Side-chain preferences at a nanobody interface with a Streptomyces DUF2795 protein

The surface that this nanobody (VHH) covers on its target, a DUF2795 domain-containing protein from Streptomyces, is largely helical and mixes nonpolar side chains with polar amides. Every structure and outcome below reflects how a structure prediction model sees that interface, and none comes from an experiment.

Target sequence: MYLPVGPVRRADRQDHQDSEETAMASISPIDLQKALKGAEYPASRDDLVTLARDNGADDTLVEKLADAPTDEFDGPNDVQKAVFGNE

Starting nanobody: QVQLQESGGGLVQAGGSLRLSCAASGRTDGINTMGWFRQAPGKEREFVAAVFIKNGNTYNADSVKGRFTISRDNAKNTVSLQMNSLKPEDTAVYYCAAQVYGDDDDEFTWYWGQGTQVTVSS

Predicted structure:
Amino acid sequence: MYLPVGPVRRADRQDHQDSEETAMASISPIDLQKALKGAEYPASRDDLVTLARDNGADDTLVEKLADAPTDEFDGPNDVQKAVFGNE
Amino acid sequence: QVQLQESGGGLVQAGGSLRLSCAASGRTDGINTMGWFRQAPGKEREFVAAVFIKNGNTYNADSVKGRFTISRDNAKNTVSLQMNSLKPEDTAVYYCAAQVYGDDDDEFTWYWGQGTQVTVSS
């Protein structure tokens, strides 16, 4: 009888450089502004997610942007409010 | 134009406390966020803490959570950083920063103070 040996696969995500930013709350408003450099508004959430990844944003920030409740934004302040979760 | 002036830096023993203050002047009506960043020699500038001026919500970097508290003082356009349980690793130049919504742009402009040195000795 042979058991599969798959070692697991490594996590497919890579938080990169790794620093220790695995979770949340490490994002600052300036990180968001850097991630969205070059945005033109109004912009869709999906376009901003793509831009943030192209600008090298941390996966945590990209996930928060992708999870935003609004799918289109009129300006950077609207994005900042959605990402930082003001209720 | 916004000008930022920090104060309160200095030398302190490990385990001690220090309070930084930053006063904003000039065209402060558009300030959306104020906060602190720091830079140790040979390292990149890193975020420490921020407060959103309109609602008072605060954010701290993980490395200082539970030890540093940012707050807005009663005086308008002034923020403070209370730093407790200081460690030698907290030694850095601390910069106040303000995020201001631009007049004609869809982007924020960041303004920076000149920095204040904090040195934590063993």

Residues are numbered sequentially along each chain, not by an antibody scheme, and belong to the binder unless marked as the target's. At the start, framework F37 and W112 rest on target I30, and framework F47 on target S28. In CDR3, W110 covers target P29 and I30 and hydrogen-bonds to target Q33, while Y101 and F108 meet target P76. T33 and Q99 hydrogen-bond to target Q80, F52 lies against the same glutamine, and Y59 reaches target F84. Each design is made from, and compared with, the parent sequence, meaning the best one so far.

Design 1. Y59->R/F108->L replaces two aromatic residues: Y59 in CDR2 lies against target F84, and F108 covers target P76 and N77 while its backbone hydrogen-bonds to target Q33. The design ranks lower and is set aside. The binder cannot be placed reliably, so the new contacts are unknown. Lost aromatic packing is a plausible cause, at either position.

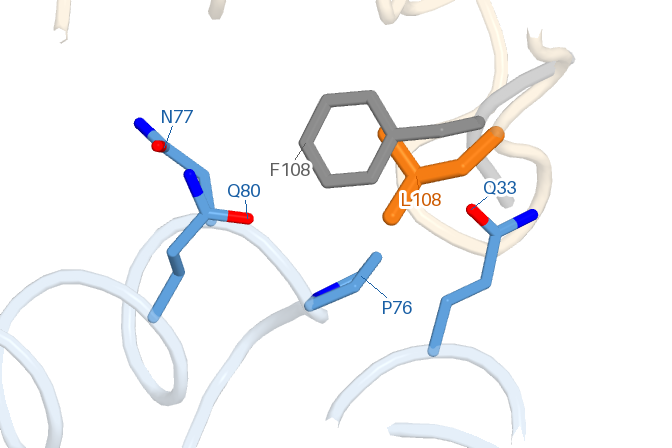
F108->L near target Q33, P76, N77 and Q80, with the old side chain in gray, the new one in orange and target residues in blue. Each close-up shows one of several predicted models, with close polar atoms joined by dashes; the description keeps to bonds found in a majority of the models.

Design 2. In N32->T/D106->Q, both original residues are peripheral, with N32 in CDR1 grazing target N77 and Q80, and D106 in CDR3 grazing target Y41 and P76. The ranking is essentially unchanged, and the parent sequence stays. Neither replacement makes more than a glancing contact, which may explain the result, although T33 loses its hydrogen bond to target Q80.

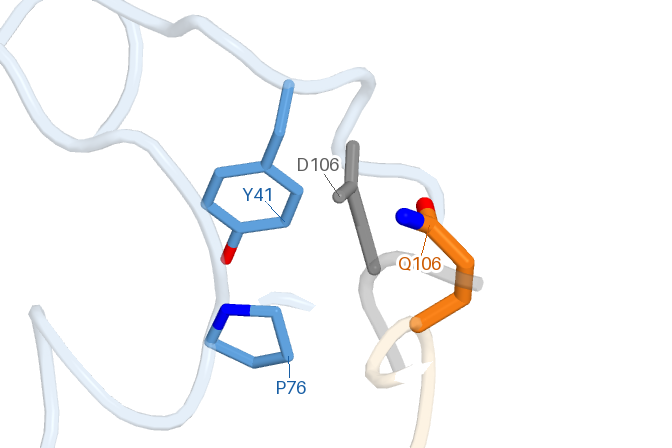
D106->Q beside target Y41 and P76.

Design 3. Y59->I/D106->Q changes the tyrosine on target F84 and the aspartate at the edge of target Y41 and P76. This pair ranks higher and is carried forward. I59 contacts target P29 and F84, while Q106 lies against target Y41 and hydrogen-bonds to its backbone. Since D106->Q brings no gain in design 2, a branched hydrocarbon on a nonpolar patch may be the difference, but neither mutation is tested alone.

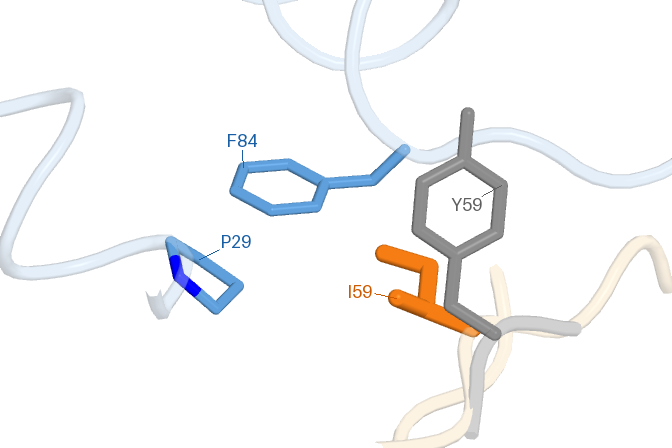
Y59->I with target P29 and F84, the old binder superimposed on the new pose.

Design 4. N32->H/F108->P alters two neighbours of target N77. N32 now rests against it and forms a hydrogen bond, and F108 retains its contacts with target Q33, P76 and N77. The result ranks lower than the parent sequence, and no dependable pose emerges. Proline lacks a backbone NH and restricts the chain, so it may disturb CDR3, though the bulkier histidine could also contribute.

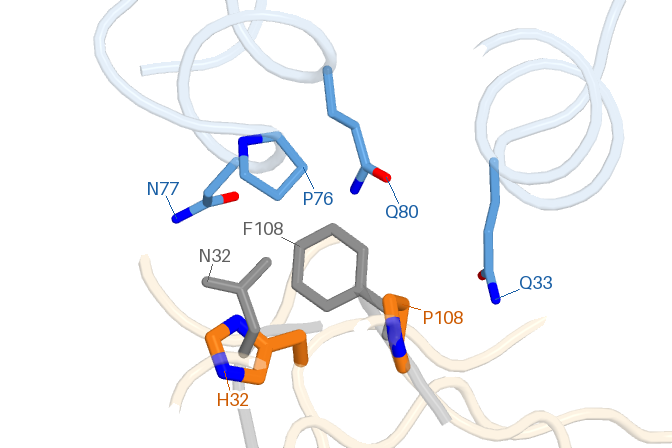
F108->P and N32->H with target Q33, P76, N77 and Q80.

Design 5. N55->D/D105->R changes charge at two marginal sites, where N55 in CDR2 brushes target K81 and D105 in CDR3 brushes target P76. Ranking higher, the design becomes the parent sequence. D55 forms a salt bridge with target K81, whereas R105 remains marginal. The new charge pair is the likelier explanation, although the two mutations are not separated.

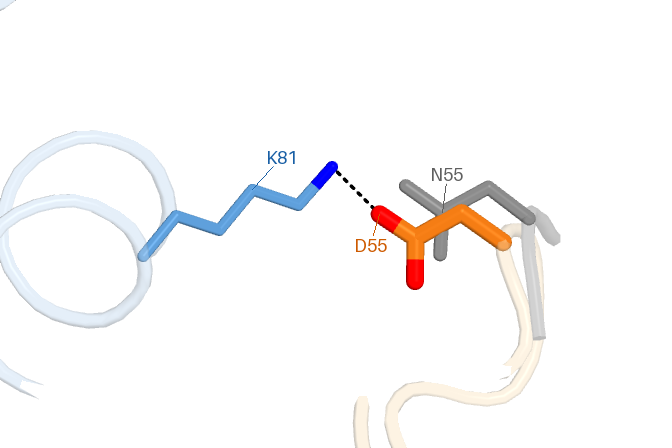
N55->D next to target K81.

Design 6. N32->Q/F108->H lengthens the amide bonded to target N77 and exchanges the ring over target P76 and N77. It ranks lower and is dropped. In a shifted pose, Q32 scarcely meets target N77 and T33 loses its bond to target Q80, although Y101 gains one to the backbone of target N77. H108 keeps the phenylalanine's contacts. The longer amide may fit poorly, or the polar imidazole may suit the target's proline less well.

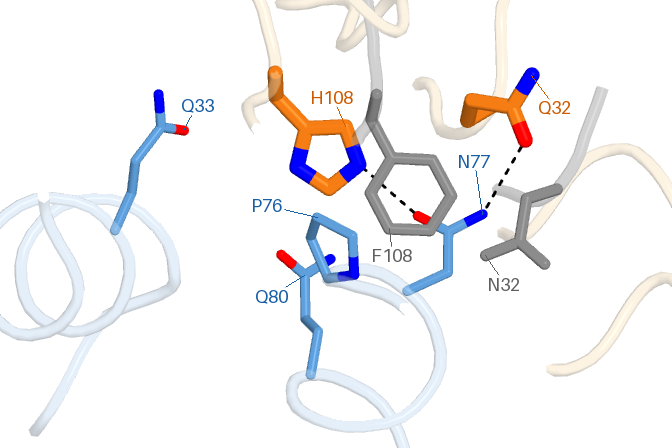
F108->H and N32->Q among target Q33, P76, N77 and Q80.

Design 7. D55->I/F108->L puts aliphatic residues in place of the partner of target K81 and the ring on target P76 and N77. The design ranks far lower. The salt bridge disappears, I55 only skims target G85, and L108 keeps its contacts with target Q33 and P76 but not N77. F52 also trades target K81 for P29 and F84. The added nonpolar contacts apparently cannot offset the combined losses.

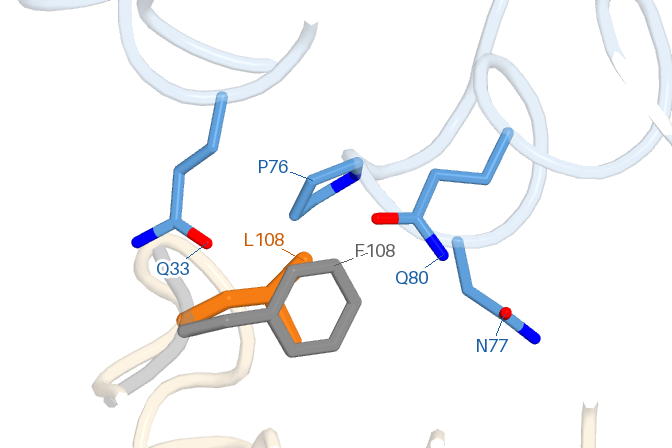
F108->L with target Q33, P76, N77 and Q80.

Design 8. The single mutation N32->T replaces the asparagine that hydrogen-bonds to target N77. Against the parent sequence, it ranks far lower. T32 makes only faint contact with target N77 and Q80, and the binder shifts. N57 gains a hydrogen bond to the backbone of target F84, but the D55 salt bridge and the bond from Q106 to target Y41 are lost. In this background, N32 seems to help hold the whole pose.

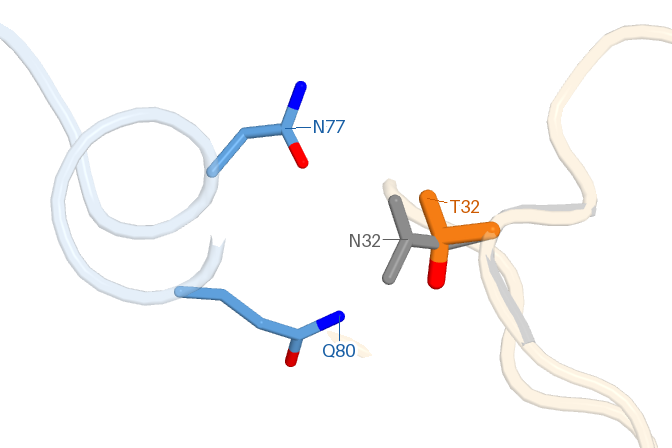
N32->T near target N77 and Q80, with the old binder overlaid on the new pose.

Design 9. T33->L exchanges the CDR1 threonine that hydrogen-bonds to target Q80 for a larger, nonpolar residue. The design ranks far higher and is adopted as the parent sequence. L33 settles against target P29, while Y101 loosens from target P76. Covering the proline's hydrocarbon ring is probably worth more than the threonine's hydrogen bond, particularly as Q99 still provides target Q80 with a polar partner.

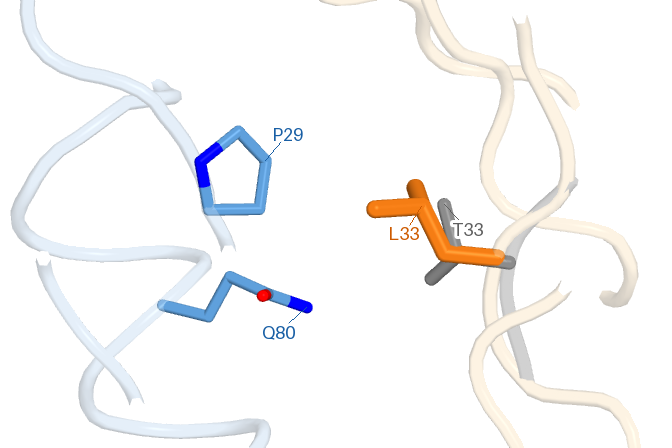
T33->L with target P29 and Q80, the old binder superimposed on the new pose.

Design 10. N32->T/D104->R changes the hydrogen-bond partner of target N77 and a CDR3 aspartate with no persistent target contact. The pair ranks lower and is not kept. T32 only grazes target N77 and Q80, and R104 finds no partner. The D55 salt bridge and the Q106 contacts with target Y41 vanish. The resemblance to design 8 points to the threonine, without excluding an effect of the charge reversal.

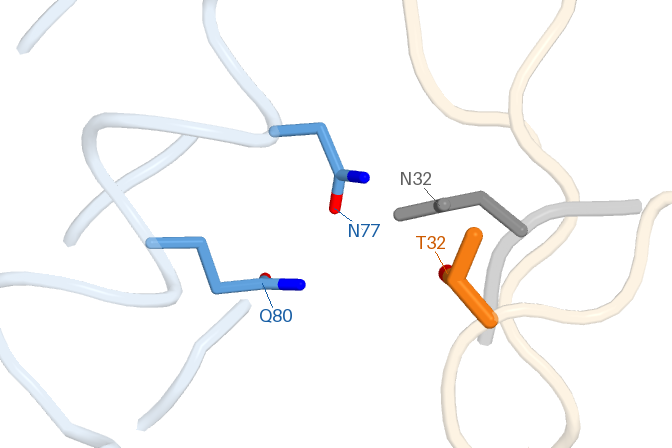
N32->T beside target N77 and Q80.

Design 11. N32->T/Y101->L combines the same mutation opposite target N77 with replacement of a tyrosine that now only brushes target P76 and N77. It ranks about level with the parent sequence, which is retained. Here T32 does rest on target N77, L101 meets target P76, and F108 adds packing against target Q33 and Q80. These gains may balance the lost N32 hydrogen bond and D55 salt bridge.

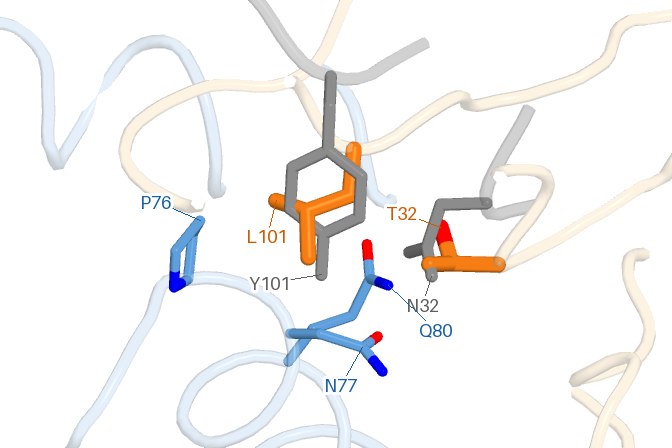
N32->T and Y101->L with target P76, N77 and Q80.

Design 12. K54->D/D104->R reverses one charge in CDR2 and another in CDR3, neither in regular contact with the target. The ranking hardly moves, and neither mutation is kept. D54 forms a salt bridge with target K81, while R104 stays unengaged. Because D55 already pairs with that lysine, a second carboxylate may have little to add.

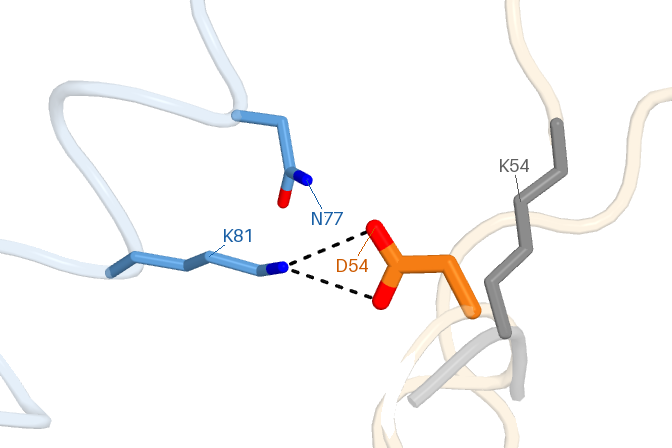
K54->D near target N77 and K81.

Design 13. V100->T/D103->E makes two modest changes at CDR3 positions that lack a lasting contact with the target. The design ranks about the same, leaving the parent sequence in place. T100 and E103 likewise find no stable partner, which is probably why they matter so little.

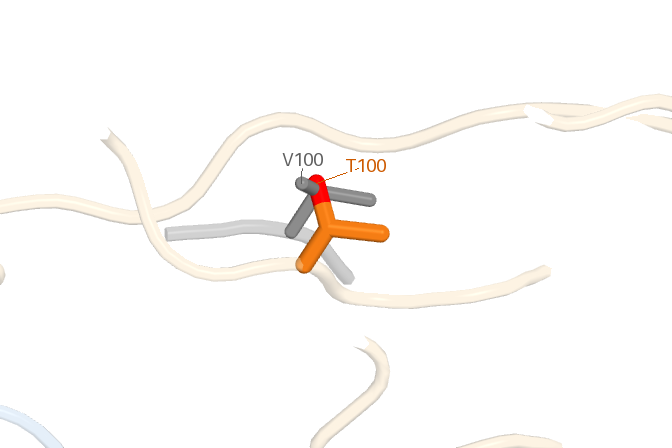
V100->T, with no target residue close enough to be drawn.

Design 14. F52->Q/F108->W replaces the CDR2 phenylalanine lying across target Q80 and K81 and enlarges the ring on target P76 and N77. This combination ranks far lower. Q52 retains only target K81. W108 keeps the backbone hydrogen bond and contacts target Q33, P76 and Q80, but neither it nor N32 now lies closely against target N77. Both the missing ring at 52 and the extra bulk at 108 are plausible causes.

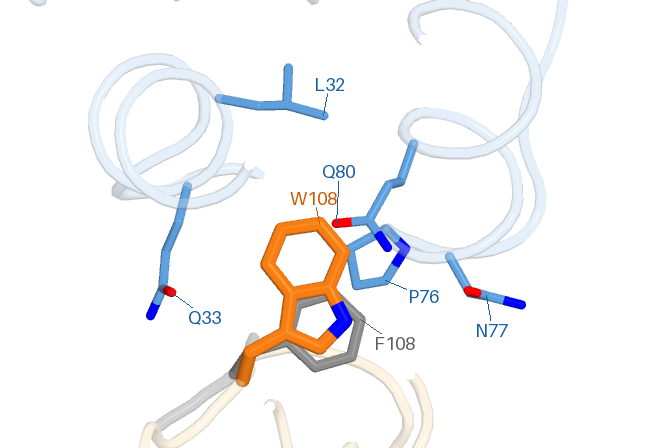
F108->W among target L32, Q33, P76, N77 and Q80.

Design 15. N32->I substitutes a hydrocarbon for the amide that touches and hydrogen-bonds to target N77. There is no appreciable change in rank, so N32 stays. I32 preserves the packing on target N77, Y101 regains target P76, and F108 spreads onto target Q33 and Q80, while the D55 salt bridge is lost. As in design 11, broader packing seems able to compensate for polar contacts.

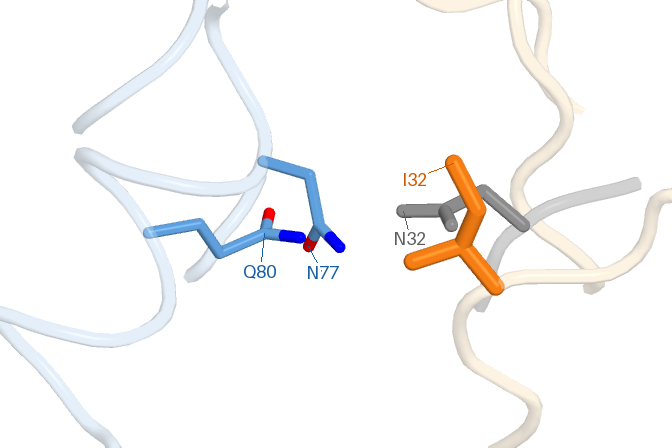
N32->I beside target N77 and Q80.

Design 16. F52->L/F108->W again changes the rings on target Q80 and K81 and on target P76 and N77, now with leucine at 52. It ranks far lower than the parent sequence. L52 holds only target Q80, and W108 reaches target L32, Q33, P76 and Q80 but leaves N77. A nonpolar residue at 52 thus does not rescue the pair, though the tryptophan shared with design 14 could account for both results.

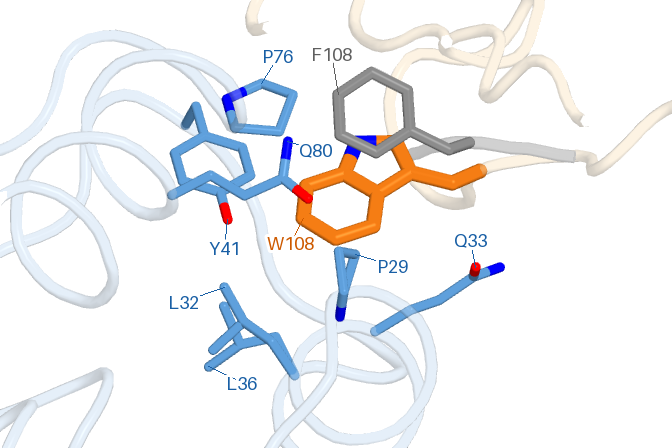
F108->W with surrounding target residues, including L32, Q33, P76 and Q80.

Design 17. G102->D adds an acidic side chain at a CDR3 glycine with no consistent target contact. The design ranks roughly equal to the parent sequence and is not adopted. D102 gains no partner, yet the pose shifts. F52 picks up target F84 and Y101 meets target P76 and N77, while the D55 salt bridge, the Q106 hydrogen bond and N32's packing are lost. These changes may simply cancel.

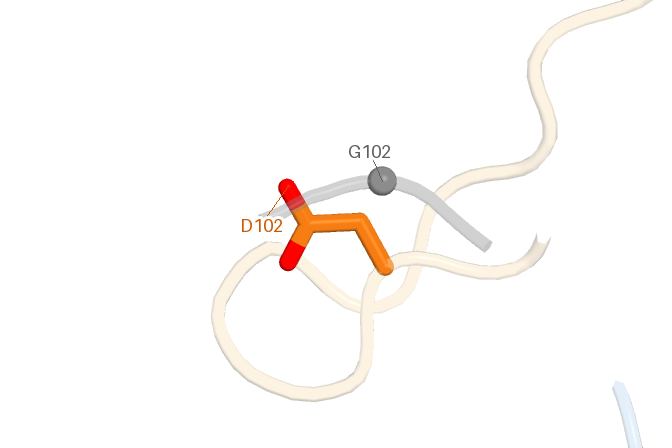
G102->D, with the old binder overlaid on the new pose and no target residue near enough to be drawn.

The best sequence overall is design 9, which carries T33->L/N55->D/Y59->I/D105->R/D106->Q. It ranks far higher than the starting nanobody, and its interface is predicted with confidence.

Final nanobody: QVQLQESGGGLVQAGGSLRLSCAASGRTDGINLMGWFRQAPGKEREFVAAVFIKDGNTINADSVKGRFTISRDNAKNTVSLQMNSLKPEDTAVYYCAAQVYGDDRQEFTWYWGQGTQVTVSS

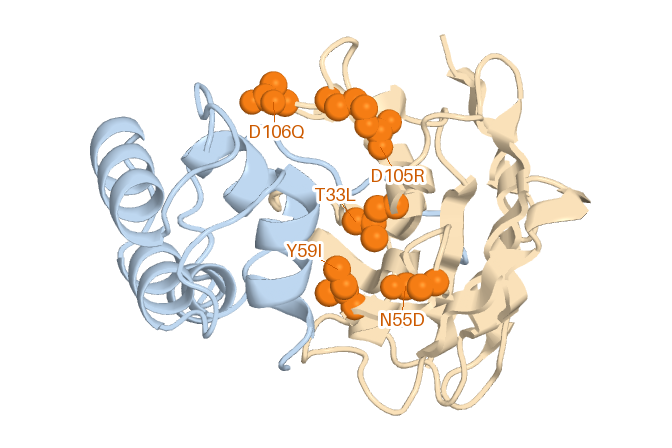
The whole final complex, with the target in pale blue, the binder in pale orange and side chains that differ from the start as orange spheres.

The predictions favor a binder that covers target S28, P29 and I30 with nonpolar side chains. F37, F47, W110 and W112 supply this cover from the outset and are never varied, and adding leucine at 33 gives the largest gain traceable to one mutation. Around target P76, N77, Q80 and K81, the preferred arrangement keeps phenylalanine at 52 and 108. Hydrogen bonds from Q99 to target Q80, and from W110 and the F108 backbone to target Q33, complete the modelled centre.

At the rim, the predictions favor isoleucine at 59 against target F84, glutamine at 106 against target Y41, and aspartate at 55 opposite target K81, although each arrives with a second mutation. The salt bridge appears replaceable, since several designs lose it and hold their rank, and a second acid nearby brings no evident gain. Position 32 is best kept in close contact with target N77, through asparagine or, with L33 present, equally through isoleucine.

The changes to avoid are those that loosen position 32 from target N77 once that contact has formed, as glutamine does and threonine can, and those that replace the two central phenylalanines. Every design altering F52 or F108 ranks lower, though always with two mutations at once, so their separate costs remain uncertain. The mutations tried at 100 and 102 to 104, which make no steady contact with the target, offer no predicted advantage.